# Mutations in a minibinder against a grass SCP2 domain-containing protein

The target is an SCP2 domain-containing protein from Poaceae.

Target sequence: MDGSSLKSAQLLEQMRLHMATDAGKDITKKVGLVYQFNISPKKIGVDEEIFVVDLKKGEVTKGPYEGKPDATFSFTDC

Starting minibinder sequence: DSARAKVFLWIARIAANSGDDVRVTMPKPLAKAWLSALKSPEGLEEIRRAISEAGPGSTETFRKLIKAIGKDEEPLAEDVIKKFEQ

Predicted structure:
Amino acid sequence: MDGSSLKSAQLLEQMRLHMATDAGKDITKKVGLVYQFNISPKKIGVDEEIFVVDLKKGEVTKGPYEGKPDATFSFTDC
Amino acid sequence: DSARAKVFLWIARIAANSGDDVRVTMPKPLAKAWLSALKSPEGLEEIRRAISEAGPGSTETFRKLIKAIGKDEEPLAEDVIKKFEQ
Repeated sequence: MDGSSLKSAQLLEQMRLHMATDAGKDITKKVGLVYQFNISPKKIGVDEEIFVVDLKKGEVTKGPYEGKPDATFSFTDC
Repeated sequence: DSARAKVFLWIARIAANSGDDVRVTMPKPLAKAWLSALKSPEGLEEIRRAISEAGPGSTETFRKLIKAIGKDEEPLAEDVIKKFEQ
């Protein structure tokens, strides 16, 4: 696992914590969409990591969204 | 819209950490709404903040992100890019 997966997980955790604040709840209510993030390391043998930022429920989860996300962001790292 | 601009800041920080290839899949009306929000004074400030936090070398990453969002709205995406690079 390269350092970008750890950094991305930290940034997503910071996002999750912000979504619990009054300001974050306001953003969640105003946006109200589901975003999926696919982060693919370039290294052989390292798996893609998928995160879902659910601005309908105010949650950040790991793994693919069970429905259809409103937008998908795919990044290749390394 | 300020809310969309703030979400862009979060996504931009992830993009700066992740590197080169950026692909975005979203409906055209949503992409247009995003680019319009990013063109606003609030949106441009959030883009500039993201670049400041990630370092000036990140400007190309953010250009690629905006282009990926607006792949079917190229004139609007280019306008956003021109404005934040001023």

All structures and outcomes described here are computed, and none was measured in the laboratory.

## 1. Positions 17, 18 and 21

The first mutant has alanine in place of the binder's Asn17, aspartate in place of Ser18 and glutamate in place of Asp21. Predicted affinity increases, and this becomes the best design so far. Position 18, in the first helix, exchanges a contact with target Phe75 for hydrogen bonds to target Ser8 and Asp77 and a contact with Ile39. These may outweigh the like charge of Asp77, although no mutation is tested alone. Ala17 still meets target Lys7, and Glu21 keeps the backbone hydrogen bond to target Thr76.

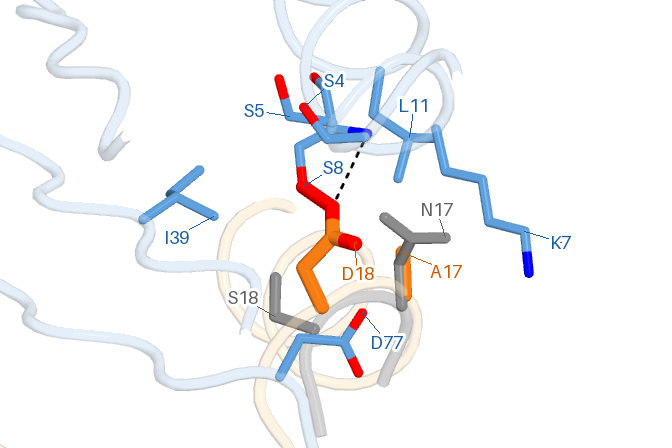
Aspartate in place of Ser18 and alanine in place of Asn17 near target Lys7, Ser8, Ile39 and Asp77, with old side chains gray, new ones orange and target residues blue. Only one of the repeated predictions is pictured each time, with dashes for its possible hydrogen bonds; only those that persist from model to model count as bonds in the text.

## 2. Position 13

With valine in place of Arg13, predicted affinity decreases, and the mutation is dropped. Both side chains reach target Leu11 from the first helix, but binder Trp10 loses target Gln14 and Asp18 loses its backbone bond to target Asp77. Valine is short and a poor helix former, so it may support this stretch less well.

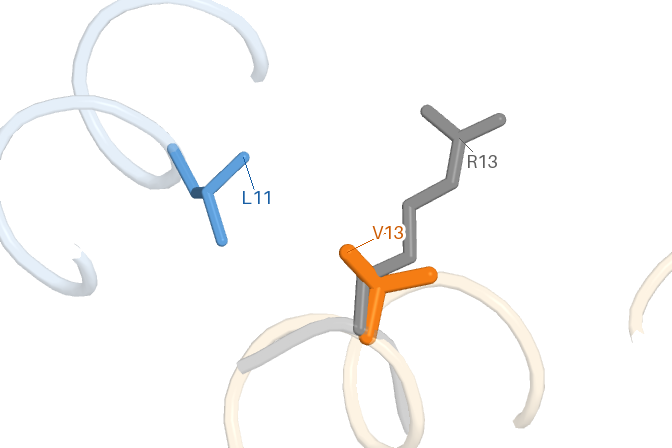
Valine in place of Arg13, beside target Leu11.

## 3. Position 4

Tyrosine in place of Arg4 increases predicted affinity and is carried forward. Near the start of the first helix, arginine only grazes target Val31, whereas tyrosine rests against it. An aromatic ring plausibly covers this nonpolar side chain better than a flexible, charged group does. Binder Asp1 also gains a salt bridge to target Lys30, although some contacts with the target's aromatic residues are lost.

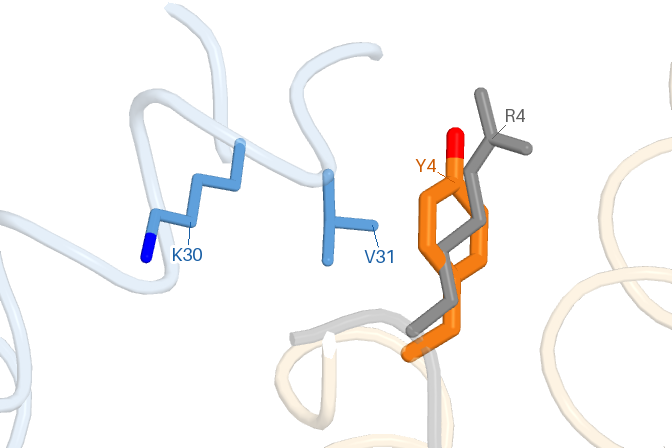
Tyrosine in place of Arg4, with target Lys30 and Val31.

## 4. Positions 1, 21 and 69

This mutant combines serine in place of Asp1, glutamine in place of Glu21 and arginine in place of Ile69. Predicted affinity decreases sharply, and all three are discarded. No reliable binding arrangement emerges, so only the old contacts offer clues. Serine cannot reproduce the salt bridge to target Lys30, and arginine brings a charge to where Ile69, in the fourth helix, meets target Phe73. Glutamine could in principle keep the backbone bond to target Thr76.

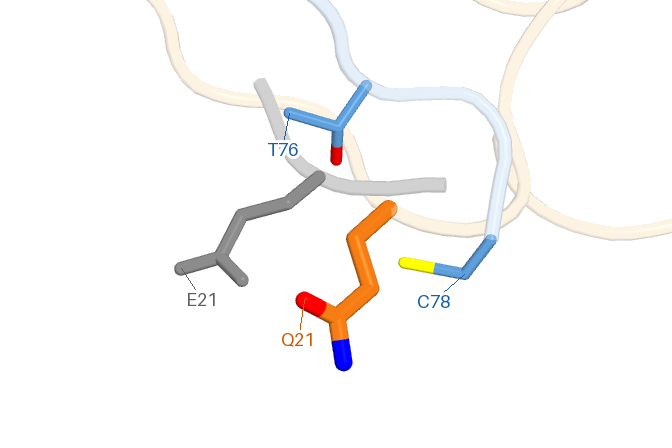
Glutamine in place of Glu21, with target Thr76 and Cys78.

## 5. Position 25

Serine in place of Thr25 leaves predicted affinity about the same and is not adopted. This residue of the binder's first strand bonds to target Thr72 through its backbone, which serine does equally well. The methyl group of threonine appears to contribute little.

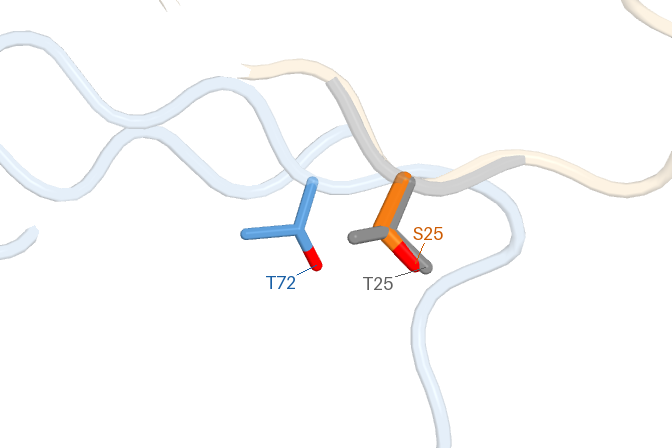
Serine in place of Thr25, opposite target Thr72.

## 6. Position 22

When the strand has isoleucine in place of Val22, predicted affinity decreases, so valine stays. Either residue touches target Phe75, but binder Trp34 loses its hydrogen bond to target Tyr35 and binder Ile69 loses target Phe73. The extra carbon may crowd an already filled space and shift the surrounding side chains.

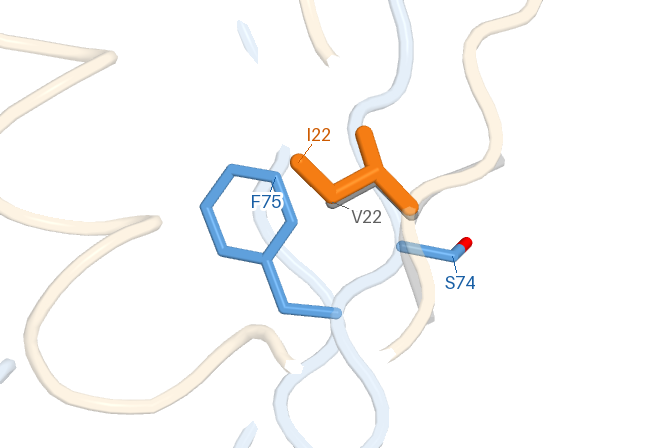
Isoleucine in place of Val22, with target Ser74 and Phe75.

## 7. Position 26

Arginine in place of Met26 decreases predicted affinity and is set aside. From the loop after the strand, methionine reaches target Ala71 and Phe73, while arginine retains only Ala71. The Trp34 hydrogen bond and the Ile69 contact again disappear from the binder's side of the interface. A flexible, nonpolar chain seems better suited to the edge of this hydrophobic patch.

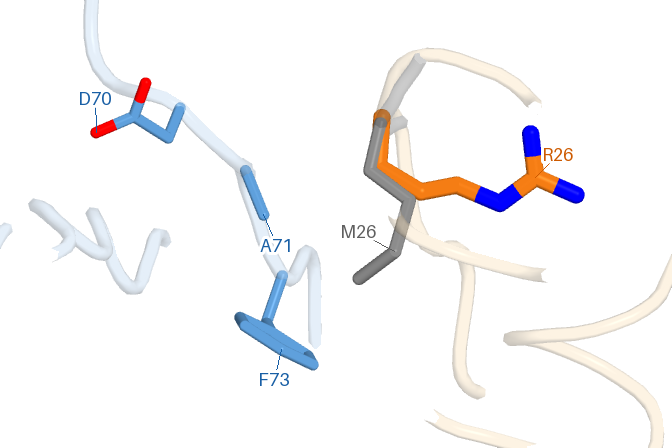
Arginine in place of Met26, near target Asp70, Ala71 and Phe73.

## 8. Positions 26, 30 and 69

Here the binder carries leucine in place of Met26, proline in place of Leu30 and tyrosine in place of Ile69. A large decrease in predicted affinity follows, and none is kept. Leu26 touches target Ala71 but misses Phe73, which Tyr69 still reaches. Pro30 gives up the contact with target Leu33 and may distort the binder's second helix. The share of each mutation cannot be separated.

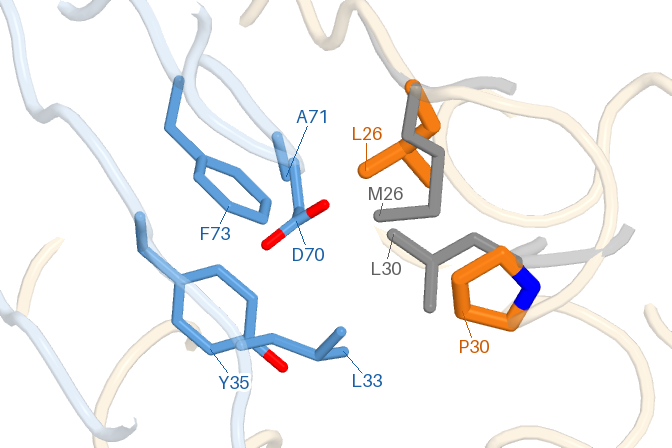
Leucine in place of Met26 and proline in place of Leu30, with target Leu33, Tyr35, Ala71 and Phe73.

## 9. Positions 21, 23 and 25

The strand receives proline in place of Glu21, leucine in place of Arg23 and valine in place of Thr25. Predicted affinity decreases greatly, leaving the best design so far unchanged. Leu23 and Val25 preserve the backbone bonds to target Ser74 and Thr72. Pro21 touches target Phe75 but loses both the bond to Thr76 and the contact with Cys78. Lacking an amide hydrogen, proline pairs poorly in a sheet, making it the likeliest, though unproven, cause.

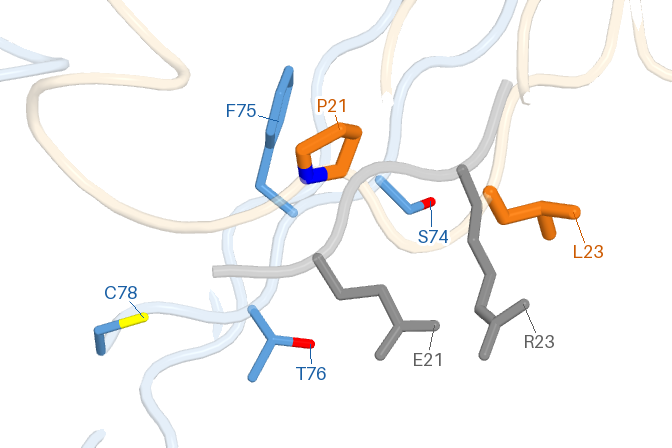
Proline in place of Glu21 and leucine in place of Arg23, along target Ser74, Phe75, Thr76 and Cys78.

## 10. Positions 15, 18 and 65

Glutamate in place of Ala15, glutamate in place of Asp18 and tyrosine in place of Leu65 together cause a steep decrease in predicted affinity and are rejected. The modelled complex is too uncertain to read contacts from. Previously, Ala15 lies against target Phe75, Asp18 bonds to target Ser8 and Leu65 meets target Phe73. Burying a charge, lengthening a hydrogen-bonding side chain or adding a bulky ring could each disturb that fit.

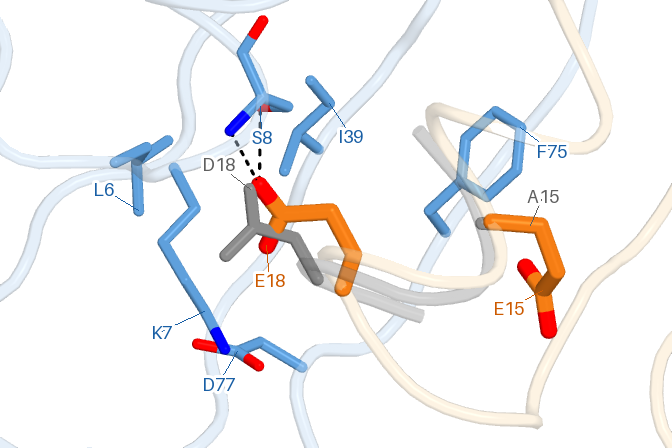
Glutamate in place of both Asp18 and Ala15, with target Ser8, Ile39, Phe75 and Asp77.

## 11. Position 23

Predicted affinity is essentially unchanged with glutamate in place of Arg23, and arginine is retained. The backbone bond to target Ser74 survives the charge reversal. Since that bond does not involve the side chain, charge seems to matter little here in this design.

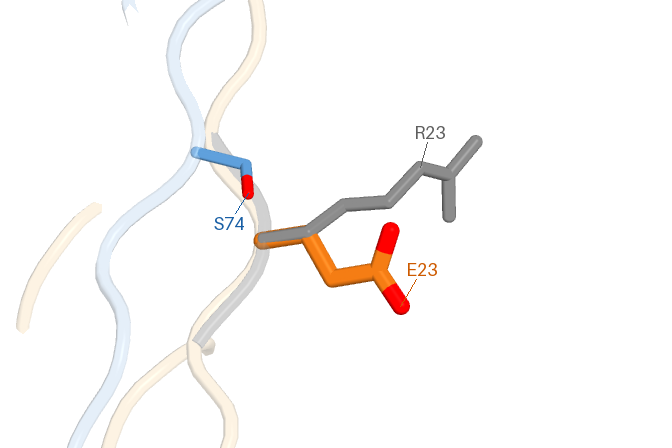
Glutamate in place of Arg23, opposite target Ser74.

## 12. Positions 4, 13 and 23

This mutant has asparagine in place of Tyr4, glutamine in place of Arg13 and glutamate in place of Arg23. Predicted affinity decreases markedly, and the set is abandoned. Asn4 only brushes target Val31 and Tyr35, Gln13 scarcely reaches target Leu11, and binder Asp1 loses its salt bridge. Glu23 still pairs with target Ser74 and is neutral alone in this design, so suspicion falls on the two shorter, polar helix residues.

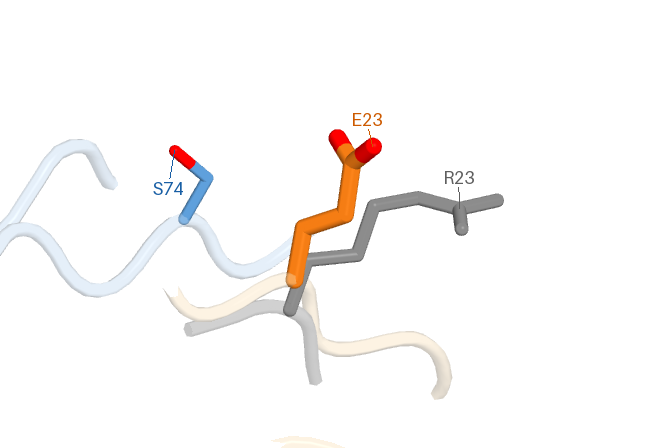
Glutamate in place of Arg23 in the triple mutant, with target Ser74.

## 13. Position 3

Lysine in place of Ala3 produces a large decrease in predicted affinity, so alanine remains. Alanine sits against target Ile27 and Lys30. Lysine leaves Ile27, touches Val31 and hydrogen-bonds to the Lys30 backbone, while binder Asp1 loses its salt bridge and Tyr4 loses Val31. The long, positive side chain probably displaces its neighbours, at a cost the new bond does not repay.

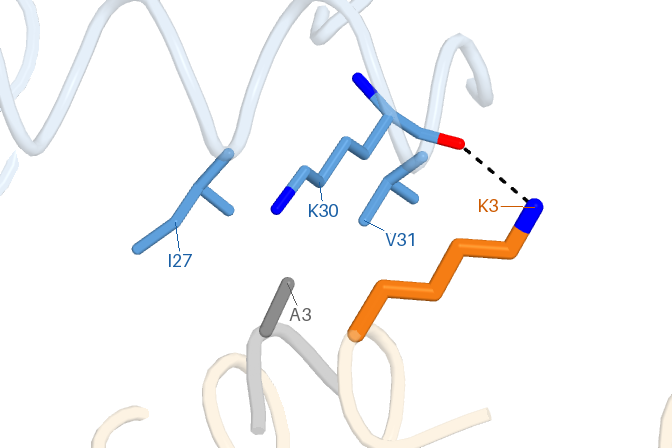
Lysine in place of Ala3, with target Ile27, Lys30 and Val31.

## 14. Position 7

With arginine in place of Val7, predicted affinity decreases strongly, and the mutant goes no further. Valine contacts target Val31 from the first helix, whereas arginine extends to target Tyr35 and Leu55. Binder Ala3 also loses target Ile27 and Lys30. A long, charged residue in these largely nonpolar surroundings may push the start of the helix away.

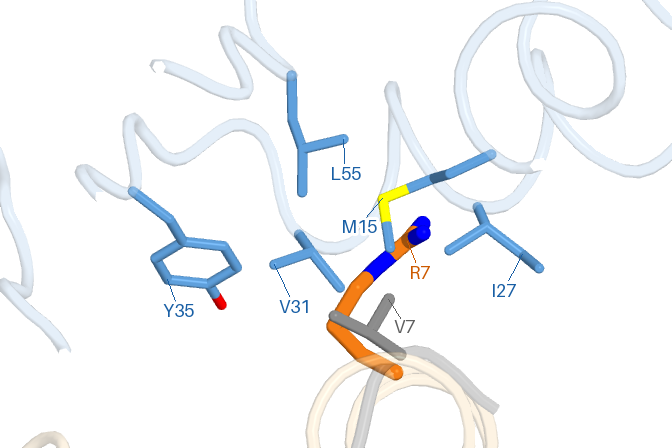
Arginine in place of Val7, among target Met15, Ile27, Val31, Tyr35 and Leu55.

## 15. Position 7

Leucine in place of Val7 increases predicted affinity, giving a new best design so far. The contact with target Val31 persists, binder Trp10 gains target His18, and binder Ala3 loses target Ile27. These small shifts do not fully explain the gain. Leucine may fill the space better while staying uncharged, and it favors a helix more than valine does.

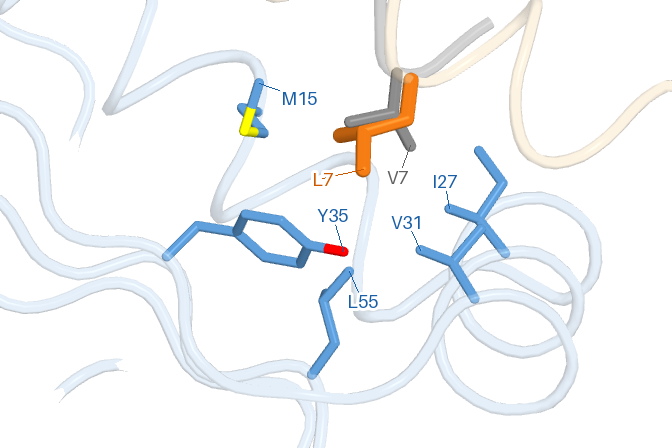
Leucine in place of Val7, among target Met15, Ile27, Val31, Tyr35 and Leu55.

## 16. Position 23

In the design containing Leu7, glutamate in place of Arg23 decreases predicted affinity and is not kept. The backbone bond to target Ser74 holds, but binder Asp18 shifts from target Ile39 toward Leu6 and Lys7, and binder Asp20 loses a hydrogen bond to target Cys78. The contacts leave it unclear why a previously neutral mutation is now costly.

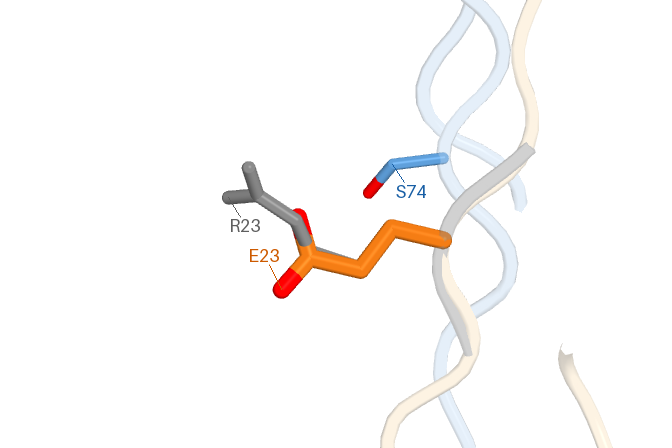
Glutamate in place of Arg23 in the Leu7 design, with target Ser74.

## 17. Position 25

Serine in place of Thr25, now alongside Leu7, makes no appreciable difference to predicted affinity, and threonine stays. Backbone pairing with target Thr72 is again intact. Binder Arg13 loses a hydrogen bond to target Gln14 without evident cost.

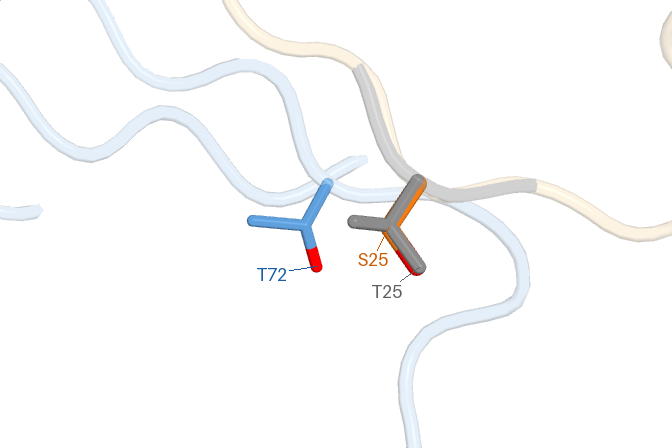
Serine in place of Thr25 in the Leu7 design, with target Thr72.

## 18. Positions 1, 20 and 21

The binder takes threonine in place of Asp1, asparagine in place of Asp20 and methionine in place of Glu21. Predicted affinity decreases, and the mutations are dropped. Thr1 forms no lasting contact, forfeiting the salt bridge to target Lys30. Asn20 keeps its backbone bond to target Thr76 but loses Asp77 and Cys78, while Met21 preserves the contacts of glutamate. These losses may outweigh the relief of like charges near target Asp26 and Asp77.

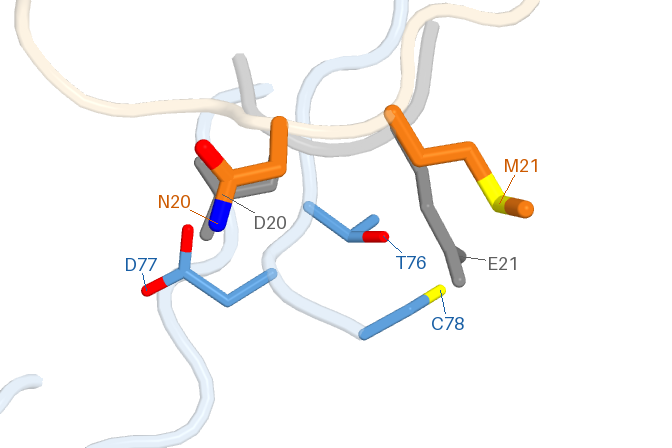
Methionine in place of Glu21 and asparagine in place of Asp20, with target Thr76, Asp77 and Cys78.

## The best design and what the target favors

The best design overall is mutant 15, which carries Tyr4, Leu7, Ala17, Asp18 and Glu21. Its predicted affinity is far higher than that of the starting design, and its interface is modelled with confidence.

Final sequence: DSAYAKLFLWIARIAAADGDEVRVTMPKPLAKAWLSALKSPEGLEEIRRAISEAGPGSTETFRKLIKAIGKDEEPLAEDVIKKFEQ

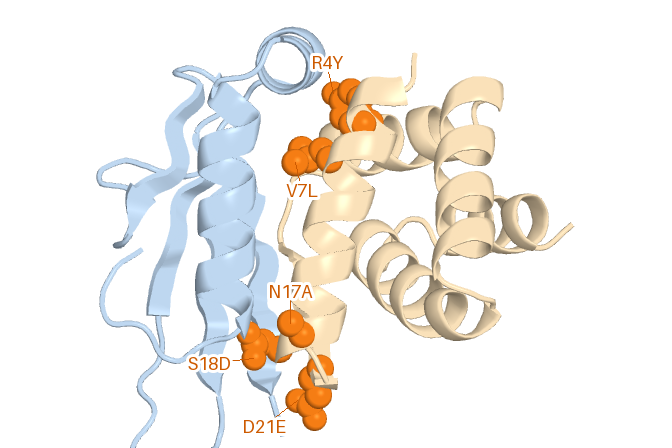
The whole final complex, with the target pale blue, the binder pale orange and side chains that differ from the start as orange spheres.

The predictions favor a first helix that presents a fitted, largely nonpolar face. This means a small residue at binder position 3, an aromatic ring at 4 and leucine at 7, around target Lys30 and Val31. Trp10, Ile11 and Ile14 continue that face, though they are never varied. Arginine is preferred at 13. Aspartate at 1 beside target Lys30, and at 18 beside target Ser8, also appears useful, although both are changed only in combinations.

The binder's strand, from 20 to 25, pairs with target Thr76, Ser74 and Thr72 through its backbone. Serine or threonine serves at 25, while arginine is the safer choice at 23. Around target Phe73 and Phe75, the predictions favor valine at 22 and methionine at 26, with nonpolar Ala15, Val24, Leu65 and Ile69 completing the patch.

They disfavor long, positive side chains at 3, 7 and 26 and extra bulk at 22. Less certainly, they also argue against proline at 21 or 30, and against new charges or large rings facing the two target phenylalanines.